# Designing a nanobody against a Vibrio AMP-binding protein

Our target is an AMP-binding protein from Vibrio, possibly just one domain of it.

Target sequence: MAFCVDNIAKAPWKYWAQTSPFSIALKTSTEVLNWQQLSKRIDQYTHYLNDLGVTRGDVLTLVGKNQVETLLFYLASKQLGALAALTMEQPLDKLQGKLATLYRPDPTRFIWFSQECASTFSEHDIQKLKATLLSPPVV

Starting nanobody, numbered sequentially along the chain: EVKLVESGGGLVQPGGSLRLSCAASGSTIIILIMGWYRQTPGKQRDLVADIGFFGSTNYGDSVKGRFTISRDNTKNTVYLQMNSLKPEDTAVYYCYGSRNADSEYWGQGTQVTVSS

Predicted structure:
């Protein structure tokens, strides 16, 4: 099998999904994913973001502690040429200010909250943000 | 562009029930909050009920215990079950949706009349 540096640099999980699909790729306290499973999850997130209209140059802000979904959104956004900004949990008013100015001239268009972070805000509080809320795709 | 389409209004006797539906079309974007407001002539629209994408609910004080809001995210549809209807529930009911601070959507309205 010919090894392509471009494919590995852009999407190494696709290479490993072809060559070692059942080897463990990701192990956390709650789940284990082989390369086939990881690549499928990344594709699902990529399709989800694409359907929302995420394109090259868009900014997605990922708030809170890193978890599997953080990685999936990050890699999916990278595949679409979008920019993923990782930030810590903070009061909503400060976060709203960051969303308006952090990536001038292209403010964040999309936001996701990690599981623990999301429980600190009501949906009605999130409603007041200018960014569109992301949710991990199911089914 | 998101379009909200209500259905299910009409005339009903006091104590009766109606079920309103509102479907969002034209986008796969998450509509974070969906629900209903109602309006009588000469007054502002009042919140009846709303429901978040993850299930959080708010109800107007006058409808608590009588109305139930629910949501089917796979159909982008919100439902309002109105039980124990009273003449004071007579109003135009508007479907409402919000994606974020810059995006609110309103339906055309559906008349609910509660009369003997």

Every structure and effect we discuss comes from computational prediction, and none is measured.

## 1. Leu32→Arg and Phe54→Tyr

A note on our first pair, Leu32→Arg in the binder's CDR1 loop and Phe54→Tyr in CDR2: predicted binding goes down. We are comparing with the starting design, our baseline until something beats it. Neither molecule can be placed reliably on the target, so we cannot tell which mutation costs us.

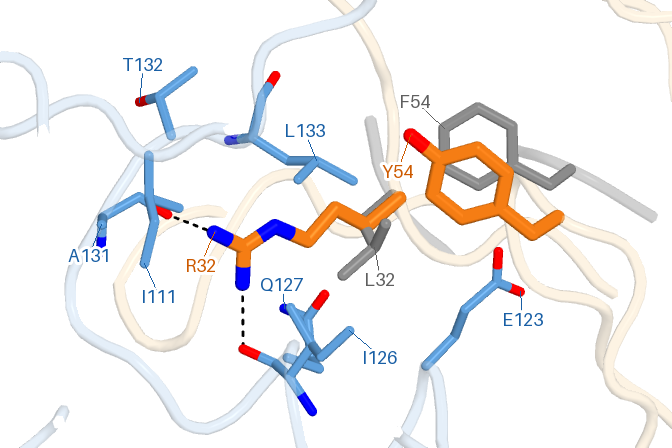
Leu32→Arg and Phe54→Tyr with target Glu123, Ile126, Gln127 and Leu133; in close-ups, old side chains are gray, new ones orange and target residues blue. Here and below, any dashes link polar atoms that lie close in one sampled model; the text counts only contacts that most of the models share.

## 2. Ile33→Met and Tyr96→Phe

Provided Ile33→Met in CDR1 and Tyr96→Phe in CDR3 are both present, the binder's hold is expected to loosen. One trades a branched side chain for a flexible one, and the other removes a hydroxyl. The placement stays uncertain, so contacts offer no explanation.

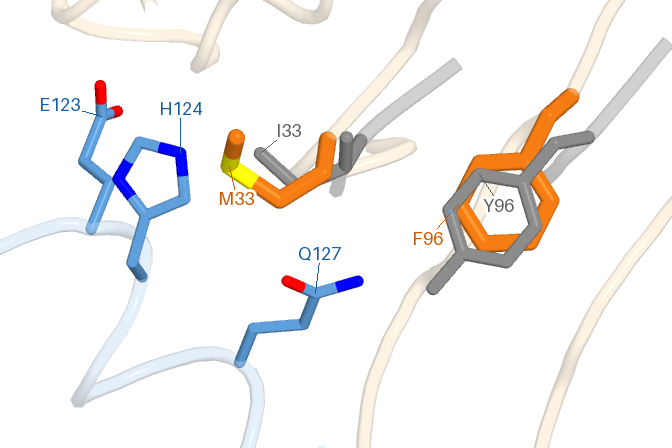
Ile33→Met and Tyr96→Phe with target Glu123, His124 and Gln127.

## 3. Gly52→Leu

Computationally, the binder carrying Gly52→Leu in CDR2 compares unfavorably with the baseline. Leucine adds bulk and restricts the backbone, though without a trustworthy complex we can only guess whether that matters. We keep the glycine.

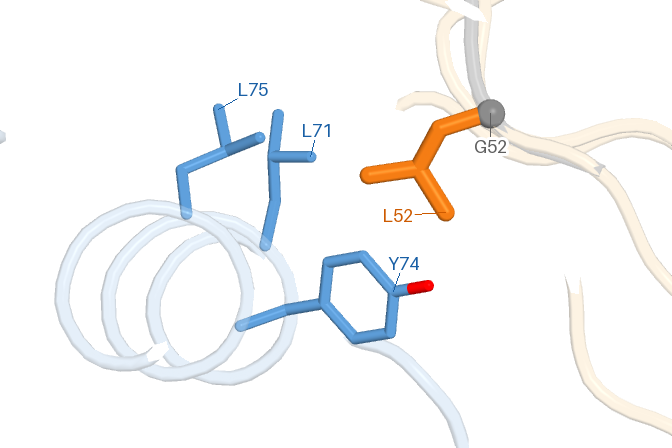
Gly52→Leu with target Leu71, Tyr74 and Leu75, the old binder superimposed on the new pose.

## 4. Leu32→His

With Leu32→His, the predicted affinity falls. Here this CDR1 position changes alone, from a hydrophobic side chain to a polar ring. Perhaps it prefers a nonpolar residue, but we have no dependable contacts to check that against.

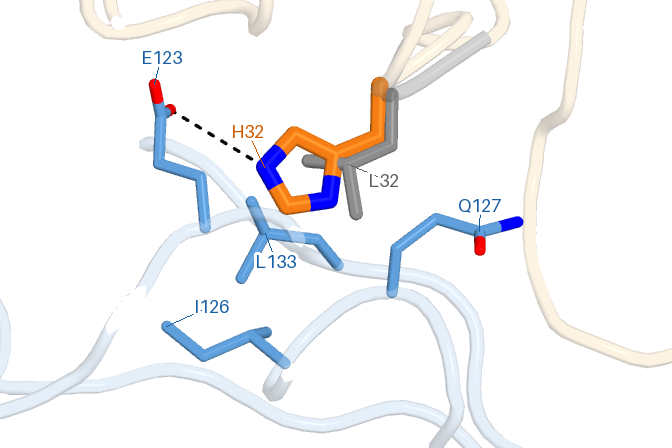
Leu32→His with target Glu123, Ile126, Gln127 and Leu133.

## 5. Ser98→Thr and Asp102→Ala

Following Ser98→Thr and Asp102→Ala, both in CDR3, the modelled complex shows impaired binding. We add a methyl group and remove a negative charge, and the binding geometry remains unresolved. The starting design is still our baseline.

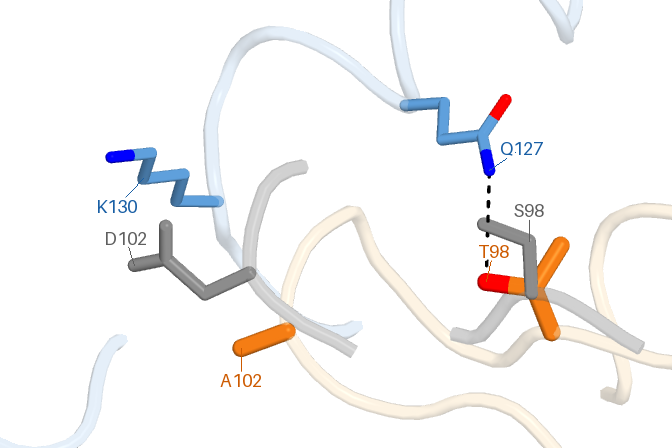
Ser98→Thr and Asp102→Ala with target Gln127 and Lys130.

## 6. Phe54→Tyr

It would seem that Phe54→Tyr, on its own in CDR2, leaves the predicted affinity higher. And now we have an interface to look at. The tyrosine rests against target Ala118, Glu123 and Leu133, while its backbone hydrogen-bonds to Glu123.

Tyrosine keeps the aromatic ring and adds a polar tip, which may suit this partly hydrophobic, partly charged surface. We see no hydrogen bond from the hydroxyl itself, though. Looking back, our first variant carried this same tyrosine, so Arg32 is the likely liability there. Tyr54 goes into the baseline.

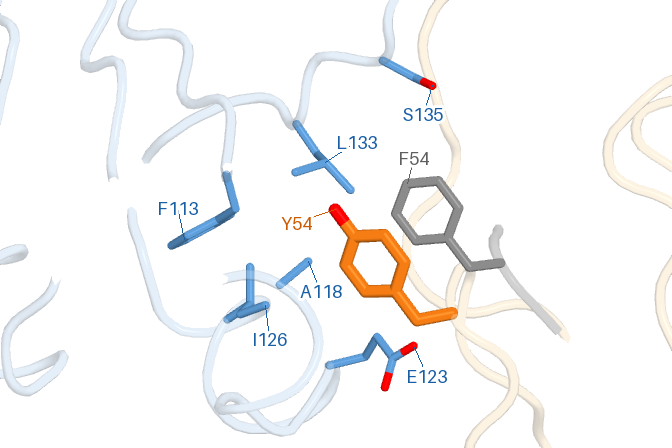
Phe54→Tyr with target Phe113, Ala118, Glu123 and Leu133.

## 7. Phe53→Arg

Next door in CDR2, a note on Phe53→Arg: computed binding goes down. The phenylalanine lies against target Leu133 and Ser135. Arginine gives up both contacts and makes a backbone hydrogen bond to Glu123.

Elsewhere, binder Asp50 reaches target His124, but Ile30 loses target Leu133, Tyr54 loses Ala118, and Gly55 loses its backbone bond to Glu123. I read this as a flat ring supporting the local packing better than a flexible, charged chain does.

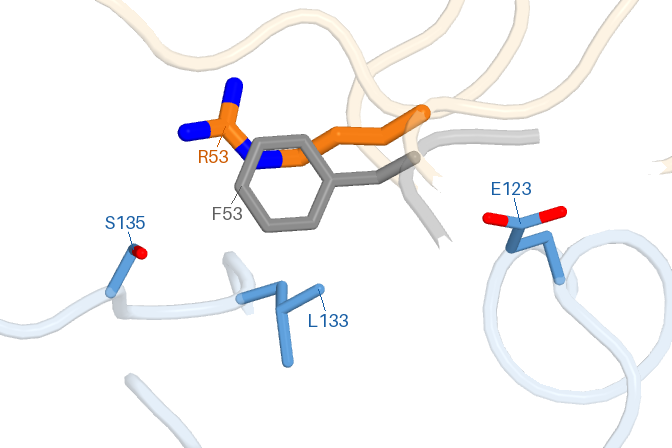
Phe53→Arg with target Glu123, Leu133 and Ser135.

## 8. Leu32→Asp

Provided Leu32→Asp is present, the binder's predicted hold loosens, and by a lot. In the baseline, this CDR1 leucine nestles against Glu123, Ile126 and Gln127 on a target helix. With aspartate, we can no longer place the binder with confidence.

A carboxylate would be costly to bury beside Ile126 and could repel Glu123. But remember that arginine and histidine also fare poorly here, so the common problem is probably the loss of a nonpolar side chain.

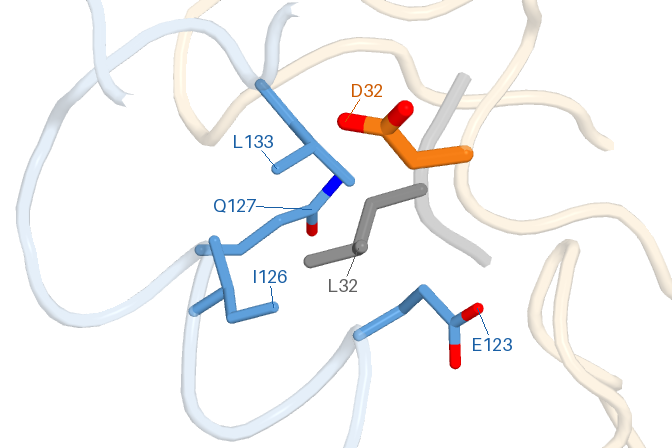
Leu32→Asp with target Glu123, Ile126, Gln127 and Leu133.

## 9. Thr28→Asn and Ile33→Thr

Computationally, the binder carrying Thr28→Asn and Ile33→Thr, both in CDR1, binds less well than the baseline. Thr28 only grazes target Asp51 and Leu52, whereas Ile33 sits against Glu123, His124 and Gln127. The variant has no reliable docking position. I suspect the smaller, more polar residue at 33, but we cannot separate the two mutations.

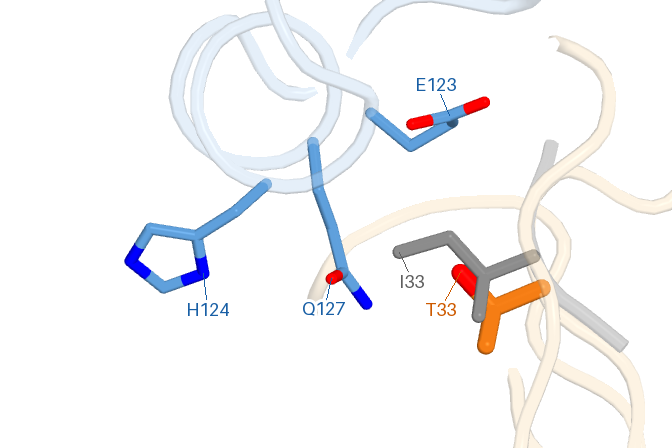
Ile33→Thr with target Glu123, His124 and Gln127.

## 10. Asn100→Val and Asp102→Thr

With Asn100→Val and Asp102→Thr in CDR3, the predicted affinity falls steeply. In the baseline, Asn100 brushes target Gln127, Leu129, Ala131 and Thr132, and Asp102 lies against Lys130 and forms a salt bridge with it.

Threonine cannot supply that charge, and valine has no polar group to offer the target's loop. Either loss could explain why the complex becomes uncertain, so we keep both original residues.

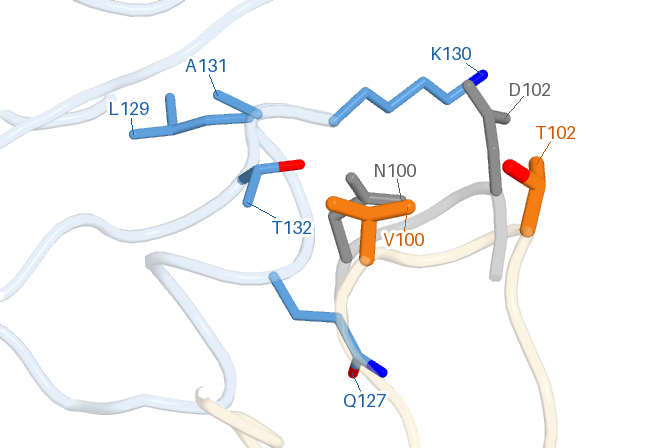
Asn100→Val and Asp102→Thr with target Gln127, Lys130, Ala131 and Thr132.

## 11. Phe53→Trp and Asn58→Arg

Following Phe53→Trp and Asn58→Arg in CDR2, the complex shows improved binding in the prediction. Tryptophan keeps phenylalanine's contacts with target Leu133 and Ser135 and adds a backbone hydrogen bond to Glu123. At 58, asparagine hardly reaches target His124, while the longer arginine leans on it and hydrogen-bonds to it.

CDR3 adjusts too: Asn100 gains contact with target Lys130, while Ser98 and Ala101 lose their packing against Gln127 and Lys128, respectively. Notice that Arg53 makes the same backbone bond without any benefit overall, which suggests that keeping a ring matters. We cannot divide the credit, and both mutations join the baseline.

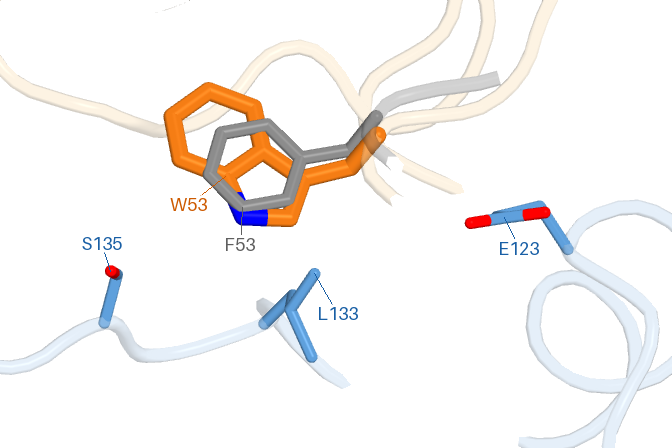
Phe53→Trp with target Glu123, Leu133 and Ser135.

## 12. Ile30→Asp and Ile33→Gly

It would seem that Ile30→Asp with Ile33→Gly leaves the computed affinity much lower. These CDR1 isoleucines cover two different patches of the target: Ile30 meets the loop at Leu133, Leu134 and Ser135, and Ile33 meets the helix at Glu123, His124 and Gln127.

We put a charge where leucines were the neighbors and remove the other side chain altogether. No convincing complex survives, plausibly because both patches lose their packing, though either mutation might suffice.

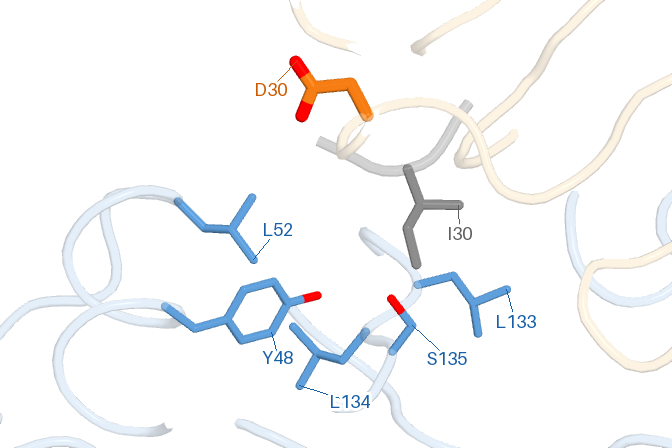
Ile30→Asp with target Leu133, Leu134 and Ser135.

## 13. Ile33→Glu

A note on Ile33→Glu: predicted binding goes down sharply. Isoleucine's contacts with target Glu123, His124 and Gln127 give way to an uncertain placement, and repulsion from Glu123 may contribute.

Why would a hydrophobic residue suit three polar neighbors? Their side chains have carbon-rich surfaces too. The variants with methionine, threonine and glycine here also fall short, although each carries a second mutation, so a well-fitting, branched hydrocarbon is a reasonable guess at what is needed.

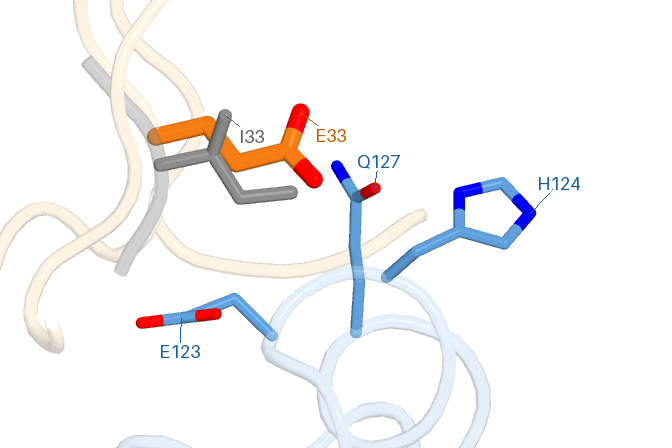
Ile33→Glu with target Glu123, His124 and Gln127.

## 14. Leu32→Val

Provided Leu32→Val is present, the binder's grip is expected to stay about the same. Leucine now touches target Glu123, Ile126, Gln127 and Leu133, and the shorter valine keeps only Gln127 and Leu133.

Other changes may compensate. Binder Asp50 meets target His124, Ser56 makes a backbone bond to Glu123, and Ala101 regains Lys128, although Arg99 loses Thr132 and Asn100 loses Lys130. Position 32 appears to tolerate a smaller residue if it stays nonpolar. With no clear gain, we keep leucine.

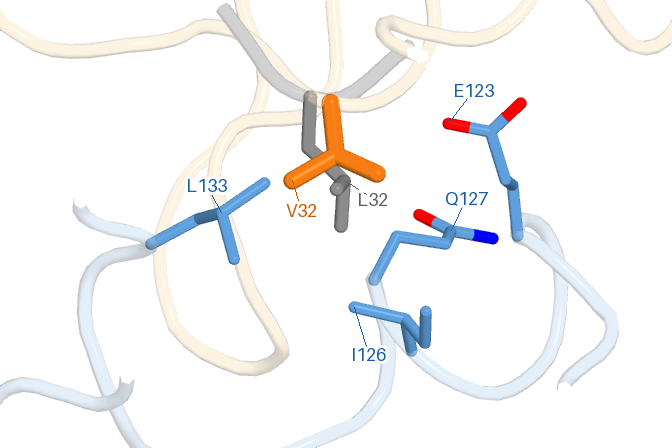
Leu32→Val with target Glu123, Ile126, Gln127 and Leu133.

## 15. Ser98→Gly

Computationally, the binder carrying Ser98→Gly in CDR3 compares favorably with the baseline. Serine hydrogen-bonds to target Gln127, and glycine makes only glancing contact, so look at what happens around it.

Binder Tyr96 now hydrogen-bonds to Gln127, and Ser56 gains a backbone bond to Glu123. Asn100 loses contact with Lys130 but bonds to the backbone of target Ala131. Removing the side chain may let the binder settle more closely. That would fit the earlier setback with the bulkier threonine, though Asp102→Ala clouds that comparison. We carry Gly98 forward.

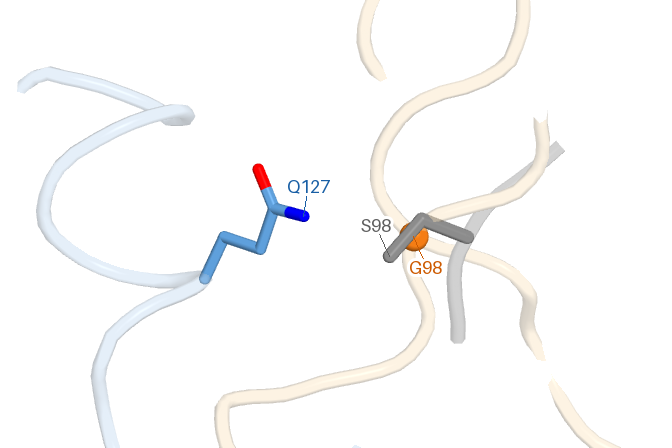
Ser98→Gly with target Gln127.

## What this target wants

Our best design combines Phe53→Trp, Phe54→Tyr, Asn58→Arg and Ser98→Gly. It is predicted to bind far better than the starting nanobody, with moderate confidence in the interface.

Final sequence: EVKLVESGGGLVQPGGSLRLSCAASGSTIIILIMGWYRQTPGKQRDLVADIGWYGSTRYGDSVKGRFTISRDNTKNTVYLQMNSLKPEDTAVYYCYGGRNADSEYWGQGTQVTVSS

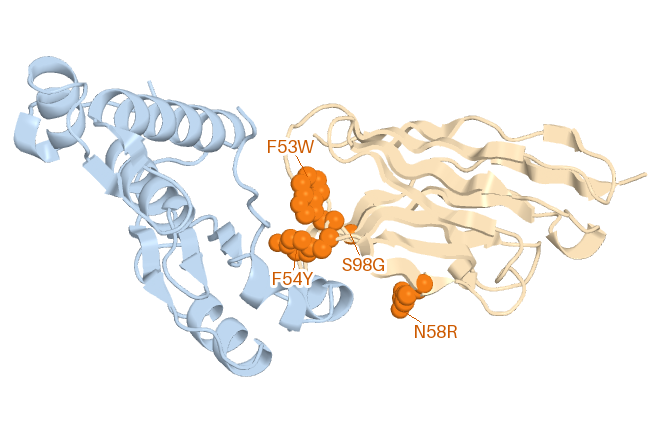
The whole final complex, with the target pale blue, the binder pale orange and side chains that differ from the start as orange spheres.

The predictions favor a binder that covers the target's helix around Glu123, His124 and Gln127, along with the loop running on to Ser135. In CDR1, that means branched hydrophobic residues: Ile30 against the loop's leucines, and leucine or valine at 32 and Ile33 against the helix.

In CDR2, they favor aromatic rings at 53 and 54 beside target Leu133, with the backbone from 53 to 56 hydrogen-bonding to Glu123. Binder Asp50 and the long Arg58 supply hydrogen bonds to His124.

In CDR3, they favor glycine at 98, with polar partners nearby: Tyr96 for target Gln127, Asn100 for Ala131 and Thr132, and Asp102 against Lys130. The backbone of binder Ala101 also bonds to the target's backbone at Gln127 and Leu129.

What the predictions discourage is charge or polarity in the CDR1 hydrophobic cluster, especially acids at 32 or 33, along with arginine in place of the ring at 53 and replacing Asn100 and Asp102 together.